# A nanobody against Doc toxin, swap by swap

The target is Doc toxin (death on curing protein) from Bacteroidota.

Target sequence: MAIKIFWTDFAKKELKKIFDYYKVKAGYKVSIKLITNIIESTEILIFQLDIGQKEELLLDRIQNFRYLVYKNYKIIYWYNKEKNRIEISDVFDARQNPIKIKRRK

Starting nanobody, numbered sequentially along the chain: EVQLVESGGGLVQPGGSLTLSCAASGSTSNLGSMAWYRQAPGKKRELVAGIAKKGVIRYADSVKGRFTISRDNAKNSVYLQMNSLRAEDTAVYYCAVIVRGYVDPIHWGQGTLVTVSS

Predicted starting complex, target first:
Amino acid sequence: MAIKIFWTDFAKKELKKIFDYYKVKAGYKVSIKLITNIIESTEILIFQLDIGQKEELLLDRIQNFRYLVYKNYKIIYWYNKEKNRIEISDVFDARQNPIKIKRRK
Amino acid sequence: EVQLVESGGGLVQPGGSLTLSCAASGSTSNLGSMAWYRQAPGKKRELVAGIAKKGVIRYADSVKGRFTISRDNAKNSVYLQMNSLRAEDTAVYYCAVIVRGYVDPIHWGQGTLVTVSS
């Protein structure tokens, strides 16, 4: 059975914030393309779940978070062994203060 | 069914270059990300590089700066430009594609041998 990619409610809300921001600033087409590309960039994890780098600011978390980078965004994920799925936990704008990545538990 | 056909393998000296190609045919309406894997004798198959349909690219650390993946969506093809080849790059290289909507979404080619030897 192939590993599925699951988006948490928190990560979906972060995507919506990004979409809404760019819809106003750059228009619907630009915004939808950005969100689509962020989502599609995670598909590579089906090939190899550990290809992302370890997120060193979250090493104290039991999940062993990793990340992929797309443009200015870190896409934070971990492998949920119990549910046999990759969970996308955050889409973090790396232009922010890095410590804010800890805002999600 | 999706069929993947690799080409471009061969014998090359250290420091040399090769270009691998892979074309997908058959039921190609739901193709997603494509990738190159490799497997050296006695080793596990490992991801070399992947590329999403929208061009987002990932490389294994061991090949960054030396290999370049690209794709042509009109031809359902993926390419791997391999430069500065080393002996440790010797392996059978496999094309892979995600076919969306399948329970087992990864489909594999038959492989093409790359030998880097002085």

All structures and outcomes here are computed predictions about the interface, untested by experiment.

## Around the target's Glu43 and Phe47

Problem: In the binder's CDR1, Gly32 grazes target Glu43, while Ser33 lies against target Glu43 and Phe47 and hydrogen-bonds to the glutamate through both backbone and side chain. What happens if we swap glycine 32 to lysine and serine 33 to methionine?

Solution: The round ends in a predicted loss, with no reliable pose. Methionine lacks serine's bonding hydroxyl, which may matter, but the two swaps cannot be judged separately.

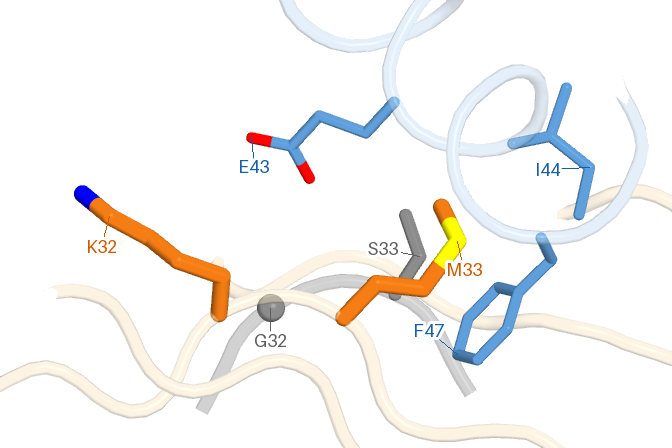
Serine 33 to methionine and glycine 32 to lysine, with old side chains in gray, new ones in orange, and target Glu43, Ile44 and Phe47 in blue. The close-ups each come from a single predicted structure, whose polar contacts are dashed; the text goes by what most predictions agree on, which may be fewer bonds.

Problem: Binder Gly32 brushes target Glu43, and Gly50 in CDR2 brushes target Ile44. How about glycine 32 to arginine with glycine 50 to leucine?

Solution: A large predicted loss follows. The binder cannot be placed with confidence; perhaps one or both sites lack room for a bulky side chain.

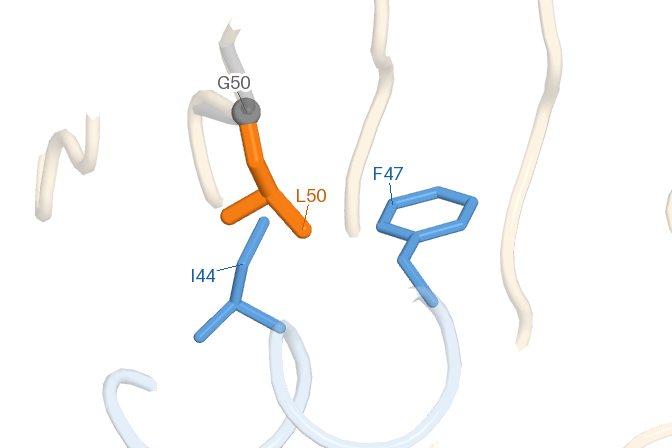
Glycine 50 to leucine, overlaid on the earlier pose, near target Ile44 and Phe47.

Problem: Binder Ser33 hydrogen-bonds to the target's negatively charged Glu43. What does serine 33 to arginine do alone?

Solution: It causes a large predicted loss and leaves the pose uncertain. Opposite charges attract, but arginine is probably too long for a site where the backbone already meets the glutamate.

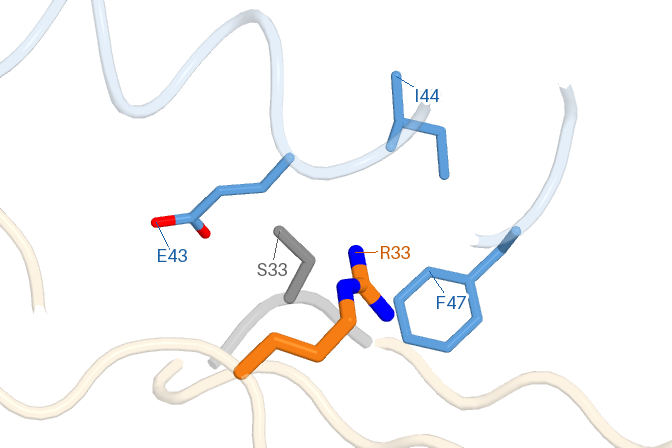
Serine 33 to arginine, beside target Glu43, Ile44 and Phe47.

Problem: Val97 in CDR3 only just reaches target Phe47. What would you expect from valine 97 to tyrosine?

Solution: The predicted loss is large, so the starting design remains the current lead. No dependable pose emerges, though the ring might crowd the interface or disturb the loop's base.

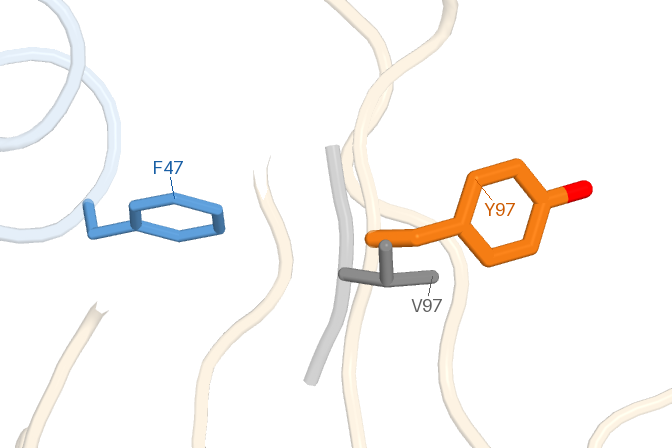
Valine 97 to tyrosine, near target Phe47.

## Across the three binding loops

Problem: Lys54 in CDR2 skims target Thr36, Asn37 and Glu40, and Asp104 in CDR3 skims target Ala2. What comes of lysine 54 to serine with aspartate 104 to asparagine?

Solution: This is a predicted gain, and both swaps enter the current lead. Ser54 rests against target Asn37, while Asn104 lightly touches target Met1 and Ala2. A shorter residue may fit the target helix better, but either swap could be responsible.

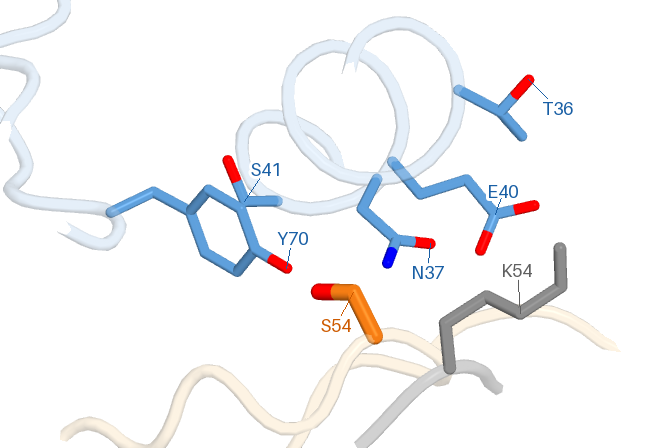
Lysine 54 to serine, with target Thr36, Asn37 and Glu40.

Problem: Binder Gly32 still makes only glancing contact with target Glu43. How does glycine 32 to tyrosine fare?

Solution: It suffers a large predicted loss and has no trustworthy pose. Every variant replacing this glycine has lost ground, suggesting that CDR1 needs its small size or backbone flexibility.

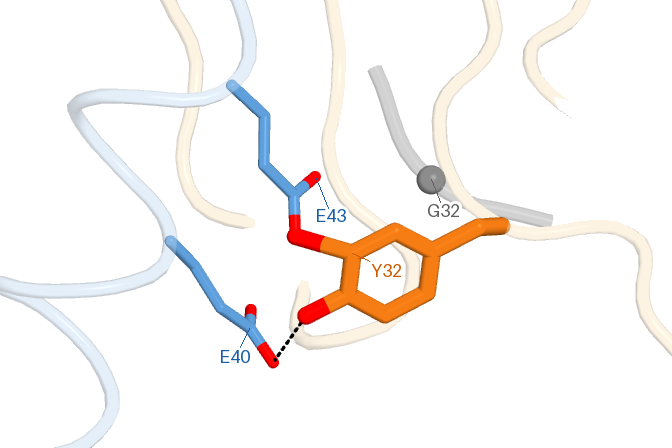
Glycine 32 to tyrosine, near target Glu40 and Glu43.

Problem: Arg100 in CDR3 leans on target Glu40 and forms salt bridges with it and Glu43. What follows from arginine 100 to aspartate?

Solution: We get a predicted loss. Both bridges vanish, and Asp100 puts a negative charge close to target Glu43. That probably outweighs new packing elsewhere, including binder Ala52 against target Glu40.

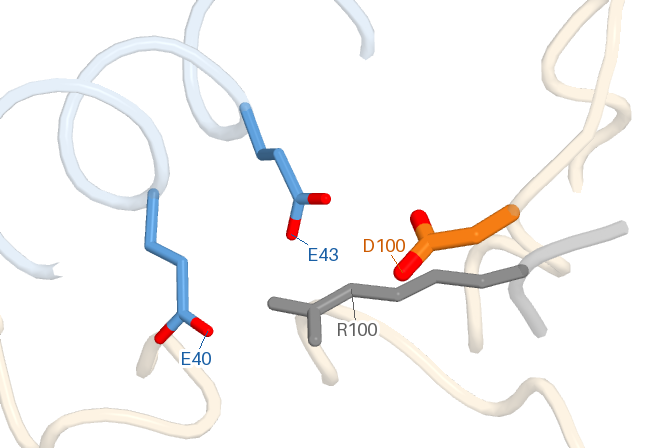
Arginine 100 to aspartate, facing target Glu40 and Glu43.

Problem: Ala96, at the start of CDR3, sits at the fringe of target Phe47. What about alanine 96 to methionine?

Solution: The answer is a large predicted loss, without a convincing pose. As at neighboring position 97, extra bulk may be hard to accommodate.

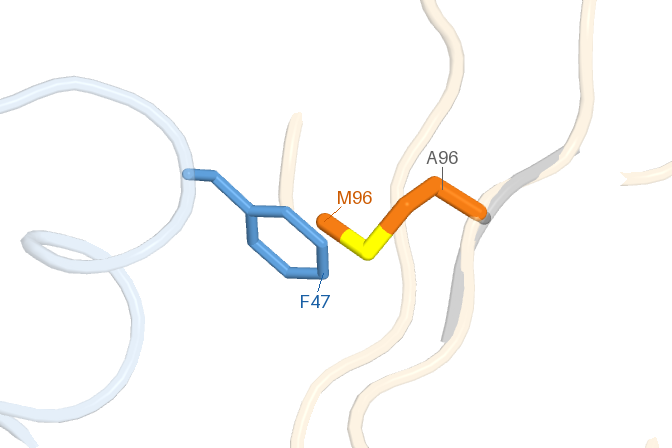
Alanine 96 to methionine, overlaid on the earlier pose, near target Phe47.

Problem: Ala35 in CDR1 presses against target Phe47, and Arg58 in CDR2 lies along target Ile44, Ile51 and Leu68. Where do alanine 35 to lysine and arginine 58 to asparagine take us?

Solution: They bring a large predicted loss and an unresolved pose. Lysine might bury a charge against the ring, and asparagine might fall short of the hydrophobic patch, but neither idea is tested alone.

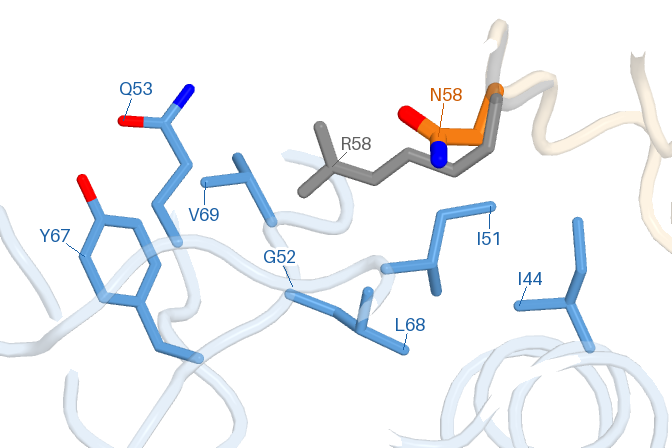
Arginine 58 to asparagine, overlaid on the earlier pose, with target Ile44, Ile51, Leu68 and Val69.

## Along the target's Asn37, Glu40 and Glu43

Problem: Binder Ser54 rests against target Asn37. What does one extra methyl group do, in serine 54 to threonine?

Solution: A predicted gain makes this the current lead. Thr54 hydrogen-bonds to target Asn37 and Glu40, and adds packing and a backbone hydrogen bond to the latter. Packing shifts elsewhere too: binder Leu47 reaches target Ile44, while binder Arg58 leaves target Ile51. The branched side chain may steady CDR2 in a shape suited to bonding.

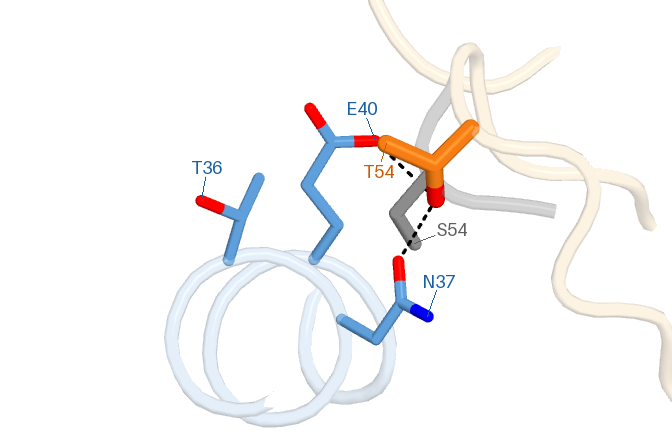
Serine 54 to threonine, with the old binder overlaid on the new pose, near target Thr36, Asn37 and Glu40.

Problem: Binder Arg100 pairs with both target Glu40 and Glu43. What is the effect of arginine 100 to histidine?

Solution: The swap yields a predicted loss. His100 offers a hydrogen bond to target Glu43 in place of the salt bridges, and binder Thr54 loses its backbone bond to target Glu40. Shorter and mostly neutral, histidine seems ill-suited to spanning two carboxylates.

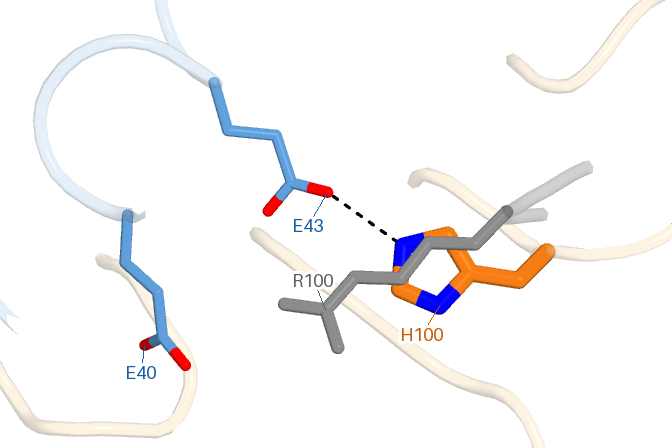
Arginine 100 to histidine, with target Glu40 and Glu43.

Problem: In CDR3, Arg100 bridges those same glutamates, and Val103 sits against target Ala2. What if we combine arginine 100 to threonine with valine 103 to tyrosine?

Solution: Together they give a predicted loss. Thr100 scarcely reaches target Glu43, Tyr103 only grazes target Ala2, and binder Ser33 slips off target Phe47. The missing salt bridges are a plausible cause, though tyrosine may contribute.

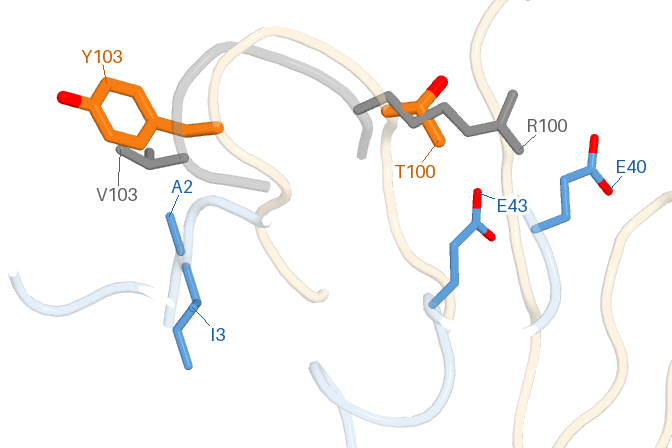
Valine 103 to tyrosine and arginine 100 to threonine, with target Ala2, Ile3, Glu40 and Glu43.

Problem: Ala52 in CDR2 makes faint contact with target Glu40. How does alanine 52 to serine compare?

Solution: It earns a predicted gain and joins the current lead. Ser52 nestles against target Glu40 and hydrogen-bonds to it. The hydroxyl apparently gives the carboxylate a partner while taking little extra space.

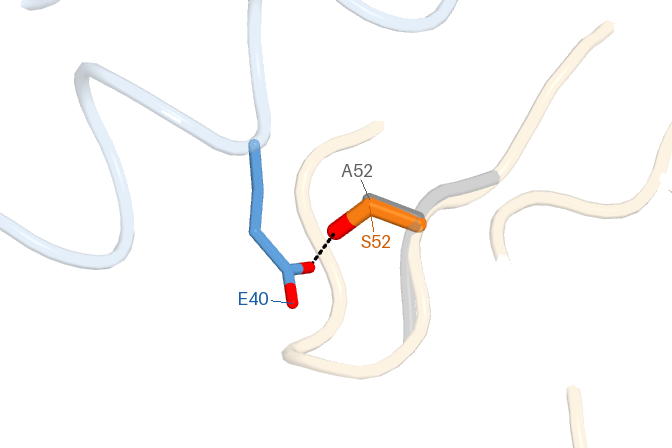
Alanine 52 to serine, beside target Glu40.

Problem: Binder Ser33 bonds to target Glu43 and touches Phe47, while binder Arg100 holds target Glu40 and Glu43. What results from serine 33 to isoleucine with arginine 100 to serine?

Solution: This round shows a large predicted loss. Ile33 keeps the backbone bond and adds contact with target Ile44, but the side-chain bond is gone. Ser100 hydrogen-bonds to target Glu43, and binder Lys53 loses its backbone bond to target Glu40. Extra packing seemingly cannot replace the lost hydrogen bonds and salt bridges.

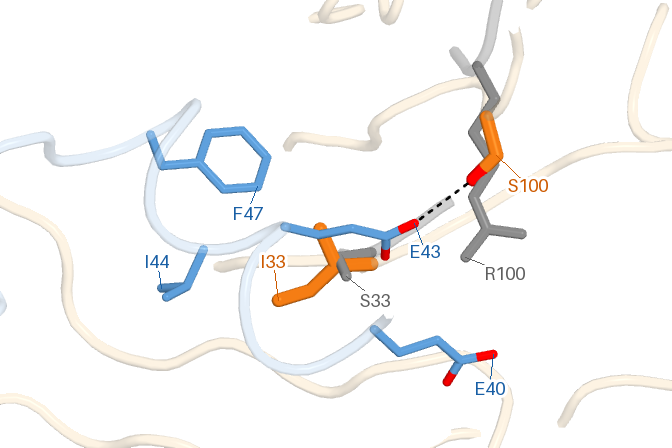
Serine 33 to isoleucine and arginine 100 to serine, with target Glu40, Glu43, Ile44 and Phe47.

## From the target's Ile44 to its N-terminus

Problem: Val56 in CDR2 fits against target Asn37, Ser41 and Tyr70. What do you make of valine 56 to tyrosine?

Solution: The result is a large predicted loss. Tyr56 gains a hydrogen bond to the backbone of target Val69 but leaves Asn37. Target Glu40 also loses its packing with binder Ser52 and its bond to the backbone of binder Lys53, suggesting that the ring displaces the loop.

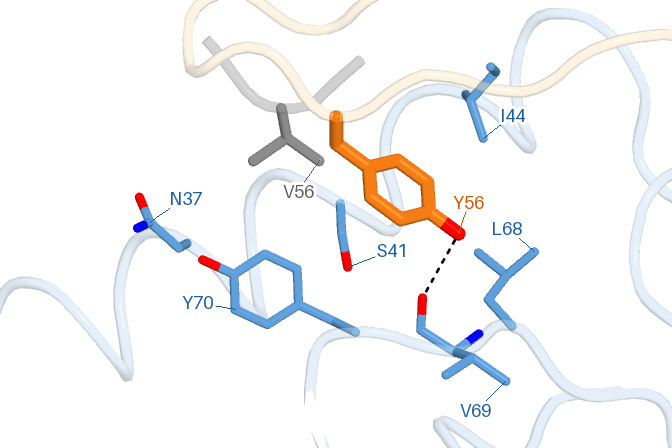
Valine 56 to tyrosine, among target Asn37, Ser41, Val69 and Tyr70.

Problem: Binder Thr54 bonds to target Asn37 and Glu40; binder Arg58 contacts target Ile44 and Leu68 and bonds to the Val69 backbone. What happens with threonine 54 to serine plus arginine 58 to tryptophan?

Solution: Both swaps pass into the current lead with a predicted gain. Ser54 retains threonine's hydrogen bonds, though not its packing, and Trp58 covers target Ile44 and Ile51. A broad ring plausibly suits those isoleucines, but its contribution is not isolated.

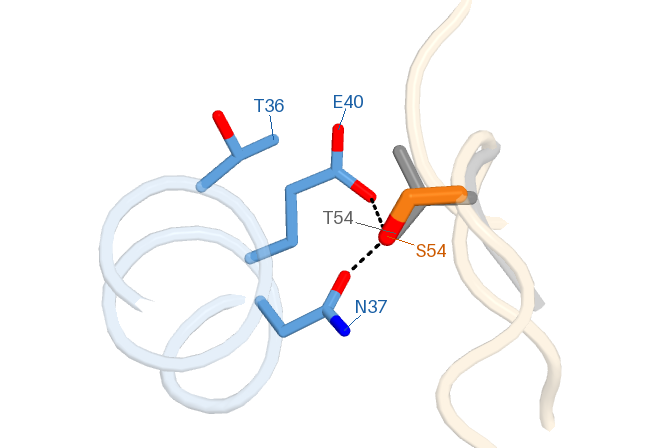
Threonine 54 to serine, near target Thr36, Asn37 and Glu40.

Problem: Binder Ser33 still bonds to target Glu43 and lies against Phe47. With CDR2 now altered, how does serine 33 to arginine turn out?

Solution: Once again there is a large predicted loss and no credible pose. The changes elsewhere do not appear to have made room for arginine.

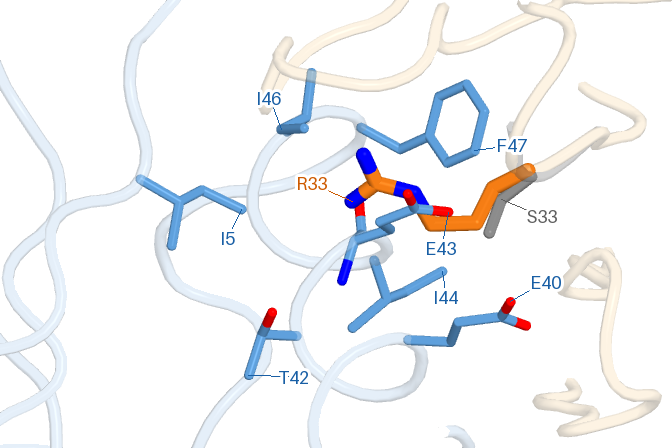
Serine 33 to arginine, overlaid on the earlier pose, with target Glu40, Glu43, Ile44 and Phe47.

Problem: Binder Val103 now lies against target Ala2 and Ile3. What about valine 103 to threonine?

Solution: The prediction is essentially unchanged, and the current lead keeps valine. Thr103 merely brushes target Ala2, Ile3 and Lys4, so valine's packing there probably contributes little.

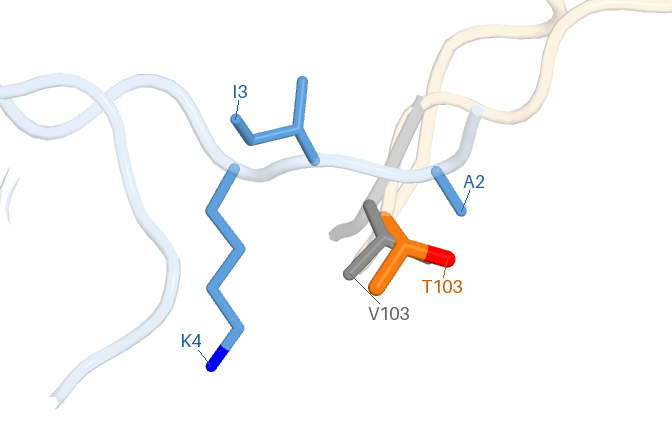
Valine 103 to threonine, beside target Ala2, Ile3 and Lys4.

## The whole interface

The best design in the series shows a large predicted gain over the start, and its interface is modelled with confidence. It carries alanine 52 to serine, lysine 54 to serine, arginine 58 to tryptophan and aspartate 104 to asparagine.

Final sequence: EVQLVESGGGLVQPGGSLTLSCAASGSTSNLGSMAWYRQAPGKKRELVAGISKSGVIWYADSVKGRFTISRDNAKNSVYLQMNSLRAEDTAVYYCAVIVRGYVNPIHWGQGTLVTVSS

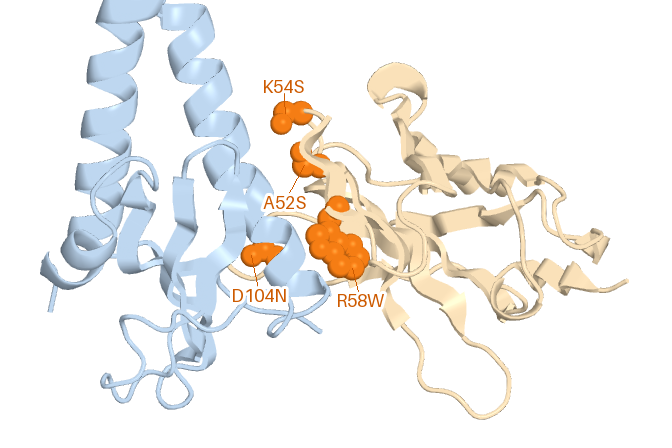
The final complex, with the target in pale blue, the binder in pale orange and side chains that differ from the start as orange spheres.

The predictions favor a binder that supplies well-placed partners for target Asn37, Glu40 and Glu43. That means small hydroxyl side chains, with serine at binder positions 33 and 52 and serine or threonine at 54, plus a long, positive arginine at 100 to span both glutamates.

They also favor snug cover for target Ile44, Ile46, Phe47 and Ile51, supplied by binder Ala35, Tyr37, Leu47, Trp58, Ile98 and Ile106. At the target's N-terminus, binder Tyr102, Asn104 and Ile106 add hydrogen bonds. These roles rest on modelled contacts, since no single swap tests them.

The predictions argue against added bulk at binder positions 32, 33, 56, 96 and 97, and less certainly at 35 and 50, which change only in paired swaps. They likewise disfavor shorter neutral or acidic residues at 100, and new contacts that come at the expense of the network around the target's two glutamates.